The target is the peptidase M48 domain-containing protein from Halobacteriovorax marinus, or possibly one domain of it.

Target sequence: MNNFFEKLRFKNKKGHLLEKPEHKWIAENRDIADVFSELSNIGSKYKNLSELLETTVFINSSGQYACAIKADVNIIIIYPELCFLMRNRRKEQALAILLHELAHLILEHQKNGVENDKAQVEADLFSAQLGYGEELLLFLLDQVQTSQVEMRVSALRRFLNIKERASVQSLQN

Starting minibinder: GPLALFIHVEGNIEDPKIQKELLSIIKKYLNLEGKSSEEIAELLSKAVRKIMKKHGLKVKIYIF

All structures and binding outcomes here are computed, and none has been tested experimentally.

The first candidate makes L22E in the starting binder, which serves as the template, the best design so far. L22, in helix 1, only grazes target I75. Predicted affinity is much lower. The complex can no longer be modeled with confidence, perhaps because a charge is poorly tolerated beside this nonpolar surface.

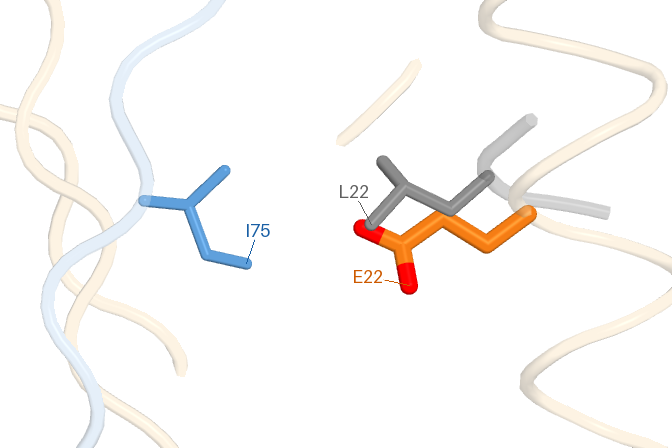
L22E near target I75, overlaid on the earlier pose, with the old side chain gray, the new one orange and the target blue. Dashes in these pictures mark polar contacts in a single prediction; the text counts only contacts that most of the models share.

N12H+I13V+L22M changes a loop and helix 1. Binder N12 brushes target I69 and A71, I13 rests on target I69, and L22 grazes target I75. This is a much poorer predicted binder. H12 and V13 only skim target A71, while M22 meets target I69. Shortening residue 13 may loosen the loop, though its effect is not isolated.

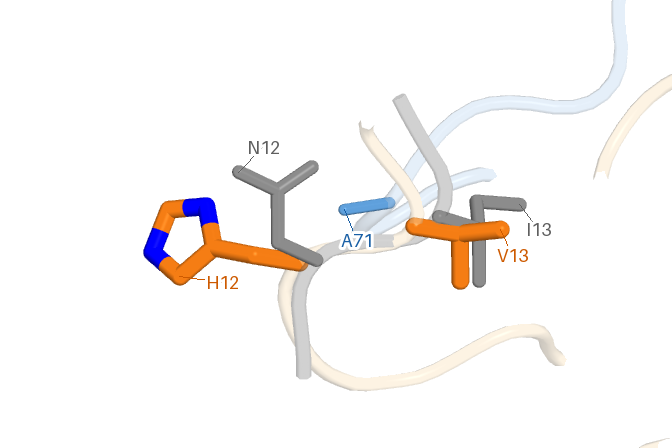
I13V and N12H near target A71, with the old binder overlaid on the new pose.

In E14L+L30F+F64L, binder E14 starts with a backbone hydrogen bond to target I69. L30 lies against target S61, I77, Y79 and P80, and F64 against target H104, L105, H109 and Q110. The set is predicted to impair binding greatly. L14 trades its bond for contact with target K70, F30 keeps the same partners, and L64 touches target E101 and H104. The lost bond and lost terminal ring could both contribute.

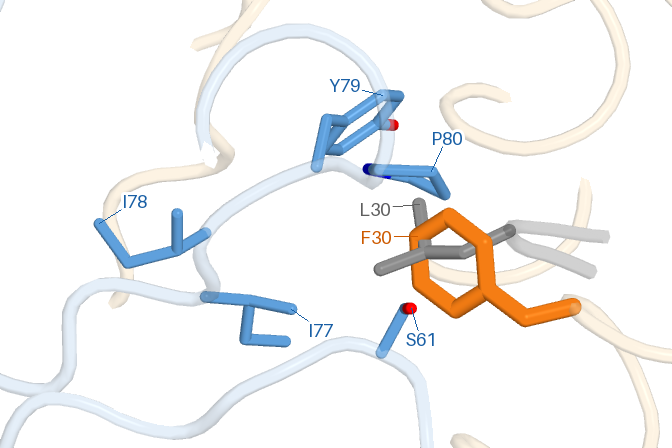
L30F among target S61, I77, Y79 and P80.

V9I+L23I+L30G alters the same L30 patch, along with V9, backbone-paired to target D72 and V73, and L23, which contacts target I59, G63 and Y65. Predicted affinity is lower. I9 loses the bond to target D72, I23 sits on target Y65 and I69, and G30 hardly reaches the surface. Stripping away the loop's leucine side chain is one plausible cost.

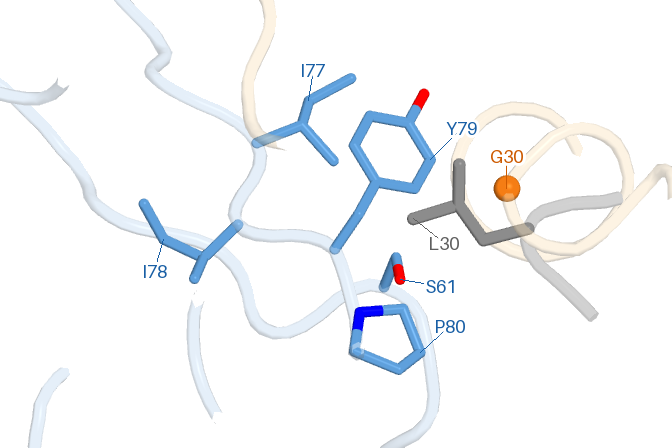
L30G beside target S61, I77, Y79 and P80.

I51Q replaces a helix 2 residue with no lasting target contact. The candidate is a far poorer predicted binder. Q51 also stays off the target, but hydrogen bonds from binder V9 to target D72 and binder S37 to target Y79 disappear. A polar side chain here may disturb the binder's own packing.

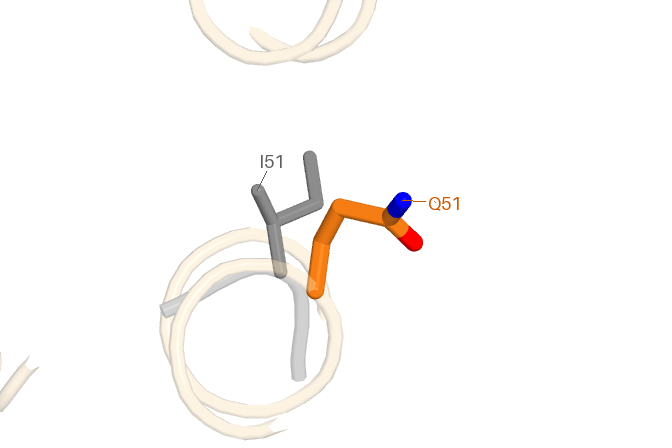
I51Q, with the old binder overlaid on the new pose and no target residue nearby.

L44Y enlarges a helix 2 residue that lightly touches target I77. Predicted affinity falls sharply. Y44 now presses on that isoleucine, but the pose shifts, and binder L30 and S37 each lose an interaction with target Y79. The ring may be too bulky for this space.

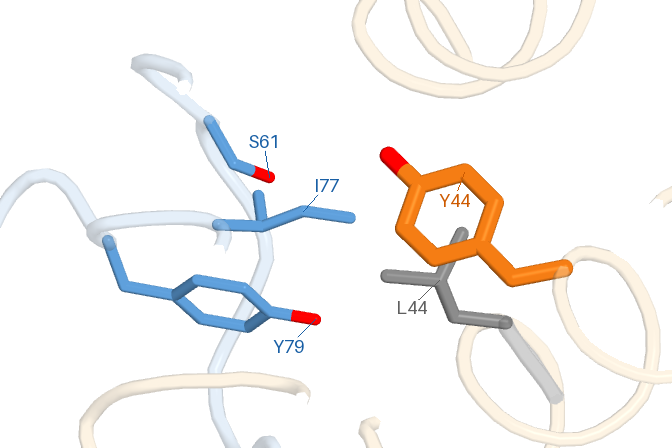
L44Y with target S61, I77 and Y79.

Next is P2V+F6H+K60A. Binder P2 skims target Y79 and E101, F6 in strand 1 lies on target I76, E101 and L105, and K60 in strand 2 has no stable partner. The combination is predicted to improve binding and becomes the template. In a shifted pose, H6 hydrogen-bonds to target N74 and to both the side chain and backbone of target E101. V2 contacts target Y79, and A60 target Q110. Histidine plausibly suits this partly polar site, although no substitution can be credited alone.

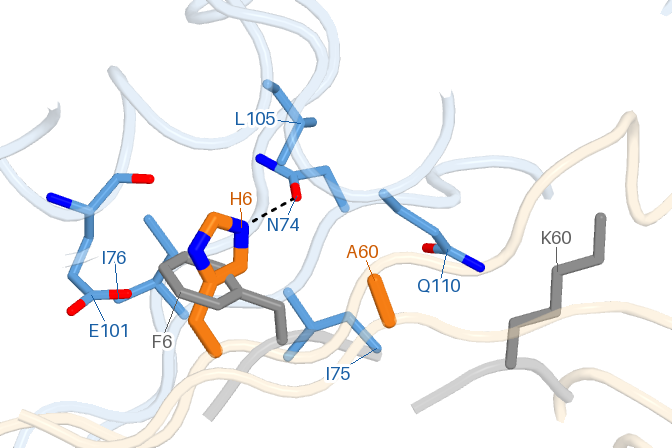
F6H and K60A with target N74, I76, E101, L105 and Q110.

F64V shrinks the binder's last residue, which now rests on target I97, H100 and F139. The result is a poorer predicted binder. V64 touches target I97 and E101 but loses both rings, suggesting that phenylalanine's reach and aromatic face matter.

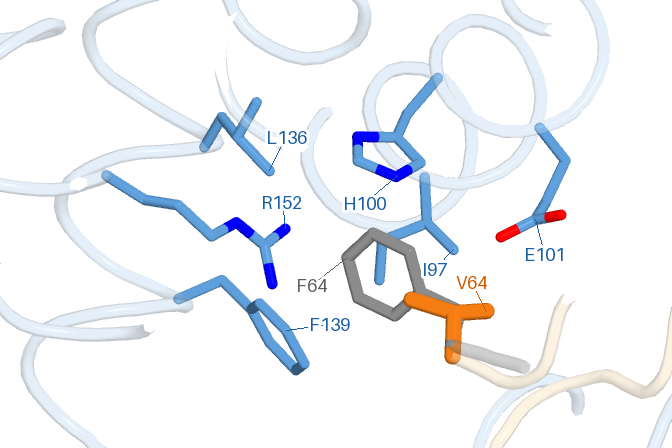
F64V with target I97, H100, E101 and F139.

H6Y+V9A+I26M involves H6, bonded to target N74 and E101; V9, backbone-paired with target V73; and I26, in light contact with target I75 and I77. Predicted affinity is far lower. Y6 keeps a bond to target N74 but none to E101, A9 loses its pairing, and M26 reaches target Y65 and I69. Weaker anchoring of strand 1 is a likely cause.

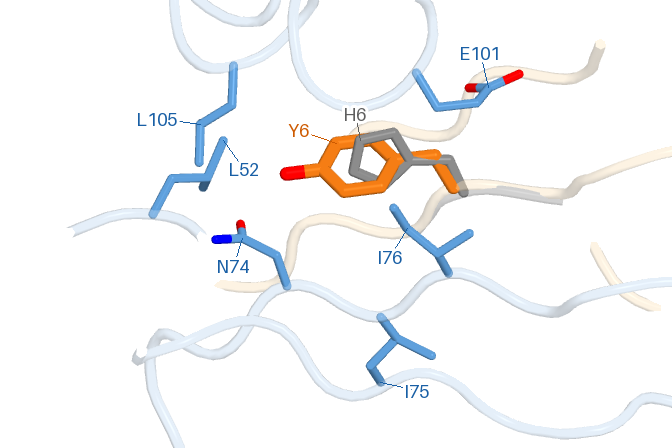
H6Y with target N74, I76, E101 and L105.

Before H8Y+E10Q, binder H8 bonds to the backbone of target V73 and touches target L105, while E10 leans on target Q110. The pair is predicted to impair binding. Y8 spreads over target V73, N74, L105 and Q110 without that bond, and Q10 only brushes target D72 and K111. Broader packing may not repay the lost polar interactions.

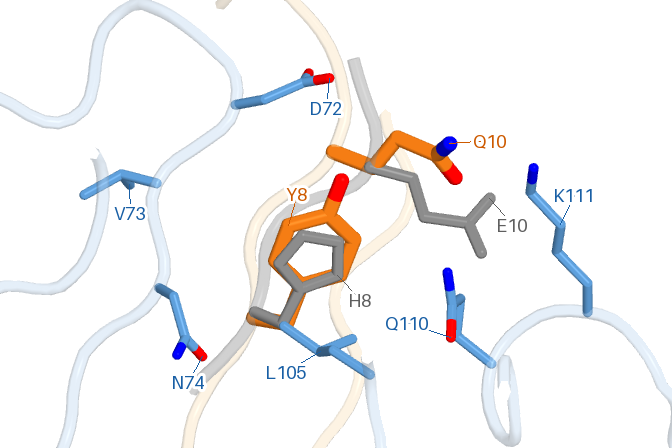
H8Y and E10Q with target D72, V73, N74, L105 and Q110.

L3F+I40F introduces two rings. Binder L3 pairs with the backbone of target Y79 and nestles against target E81, L82 and F139, while I40 grazes target Y79. This candidate is a much poorer predicted binder. F3 adds target I97 and F40 gains nothing, while the pose moves and binder H6 loses its bonds to target N74 and the E101 backbone. Extra bulk may displace strand 1.

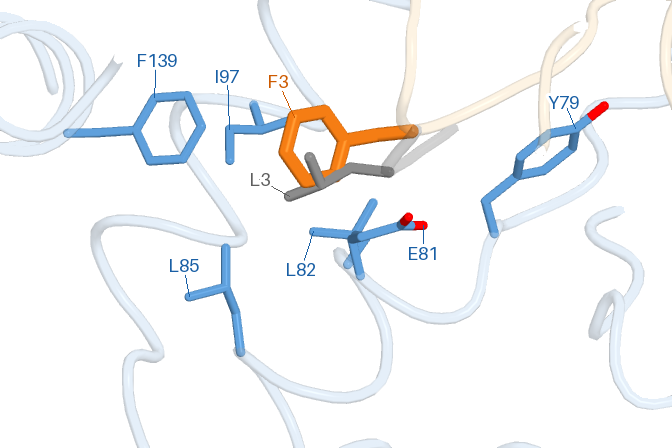
L3F among target Y79, E81, L82, I97 and F139.

L3K+Q19V+A60V changes that same leucine, plus Q19, which contacts target I69 and bonds to the target K70 backbone, and A60, on target Q110. Predicted affinity drops steeply. K3 leaves target E81 and L82, V19 loses the bond, and V60 scarcely meets its partner. The pose shifts, again costing binder H6 hydrogen bonds. Lysine's charge probably fits badly against target I97 and F139, though the other substitutions may contribute.

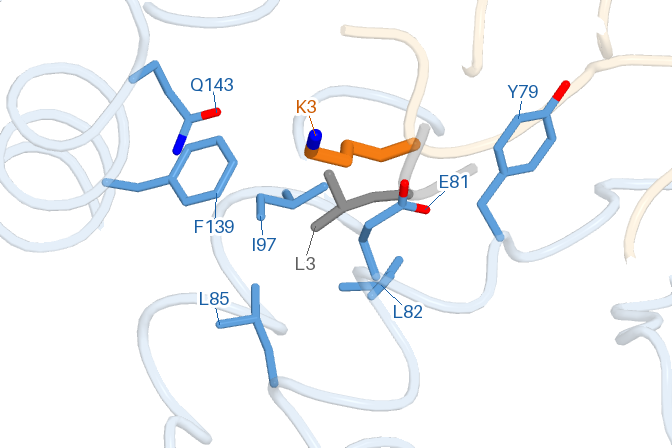
L3K among target Y79, E81, L82, I97 and F139.

V2P+L3V+F64I alters both binder ends: V2 on target Y79, L3 on target E81, L82 and F139, and F64 on target I97, H100 and F139. It is predicted to impair binding severely. The new residues keep all these partners, so their contacts do not explain the result. Beta-branched side chains may fit less snugly.

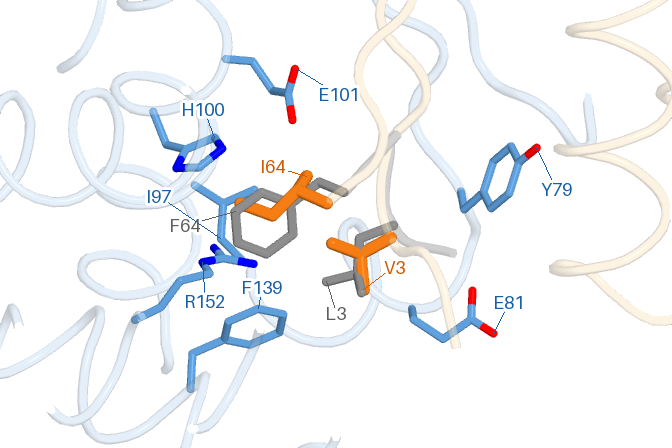
L3V and F64I with target Y79, I97, H100 and F139.

Q19E puts a charge on the helix 1 glutamine that touches target I69 and K70. Predicted affinity is essentially unchanged, and the template stays. E19 retains only target I69, so the bond to the target K70 backbone appears dispensable.

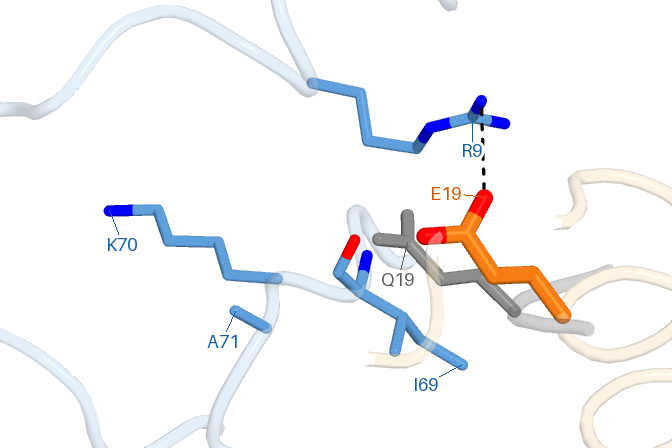
Q19E with target R9, I69, K70 and A71.

E38A+L57K changes a helix 2 residue and a loop residue, neither in steady contact with the target. The candidate is a better predicted binder, and both substitutions are carried forward. Neither new residue engages the target, so contacts offer no explanation. A more positive net charge or an effect on the fold is possible.

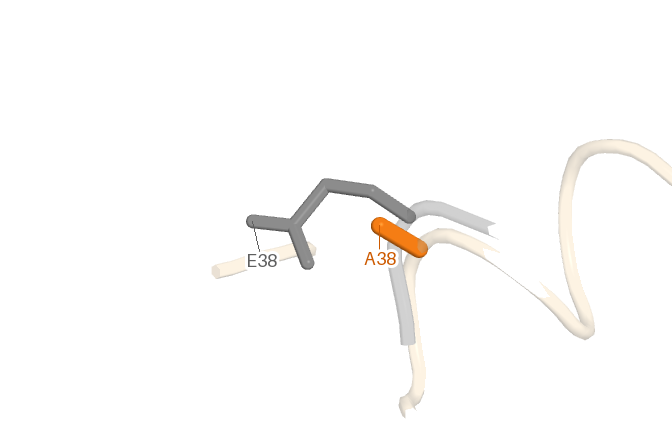
E38A, with no target residue close enough to show.

S36T adds a methyl group to a loop residue off the interface, just before helix 2. Predicted affinity is higher, making this the template. T36 has no steady contact either, but binder S37 gains a hydrogen bond to target E81, L5 meets target Y79, and L30 meets target I59. Threonine may help position its neighbors.

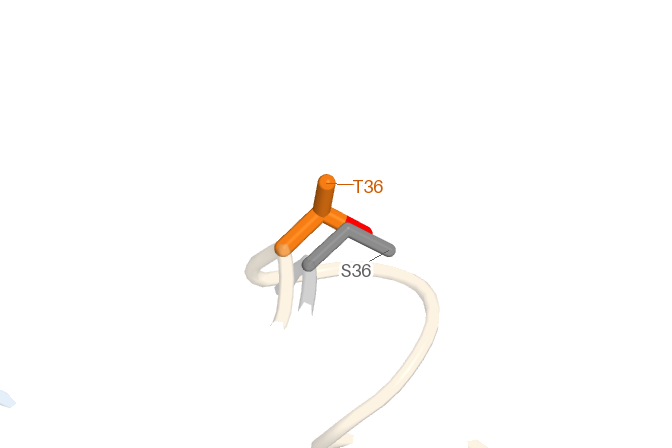
S36T, with no target residue in the vicinity.

In L3I+E10S+H55N, binder L3 starts against target E81, L82, L85 and F139, E10 touches target Q110, and H55 has no stable partner. Predicted affinity is much lower. I3 exchanges target L85 for I97, and S10 nearly loses target Q110. Leucine's shape may matter, but it is not tested separately.

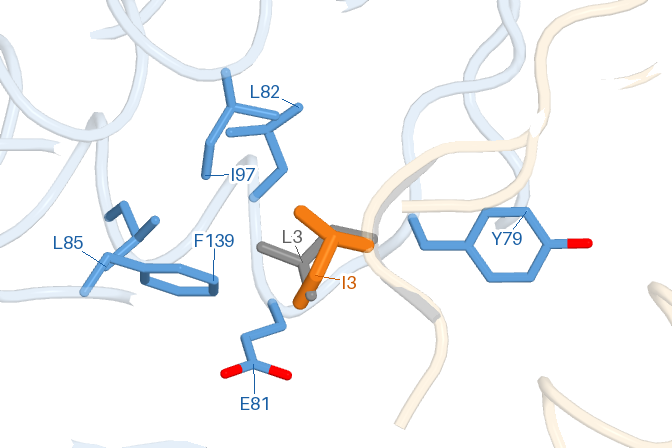
L3I among target E81, L82, L85, I97 and F139.

The best design carries P2V+F6H+S36T+E38A+L57K+K60A. It is a far better predicted binder than the start, with a confidently modeled interface.

Final sequence: GVLALHIHVEGNIEDPKIQKELLSIIKKYLNLEGKTSAEIAELLSKAVRKIMKKHGKKVAIYIF

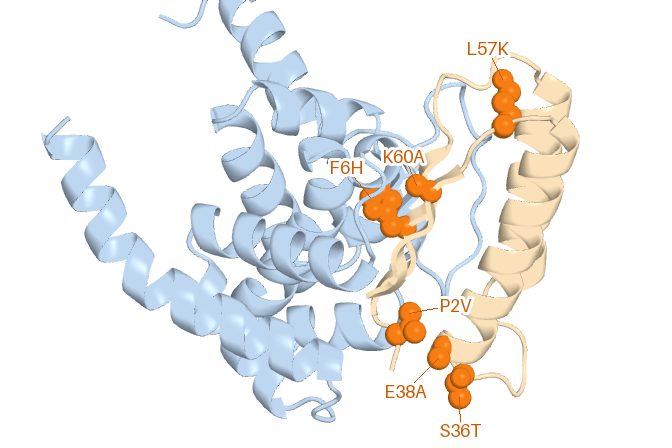
The final complex, with the target pale blue, the binder pale orange and substituted side chains as orange spheres.

The predictions favor a binder strand whose residues 3, 5, 7 and 9 pair with the backbone of target Y79, I77, I75 and V73. On it, they favor leucine at 3, against target L82, L85 and F139, and histidine at 6, bonding to target N74 and E101. Every candidate replacing L3 or H6 fares much worse, though always with other substitutions present. Binder position 64 prefers an aromatic ring against target I97, H100 and F139. Binder leucines 22 and 23 cover target I69, L30 covers target I59, and helix 2 rests on target Y79.

Away from the interface, the predictions favor binder T36 and the A38 and K57 pair. They argue against a negative charge at binder position 22, a polar residue at 51, a bulky ring at 44 and a smaller side chain at 64, and against packing gained at the expense of strand 1's hydrogen bonds.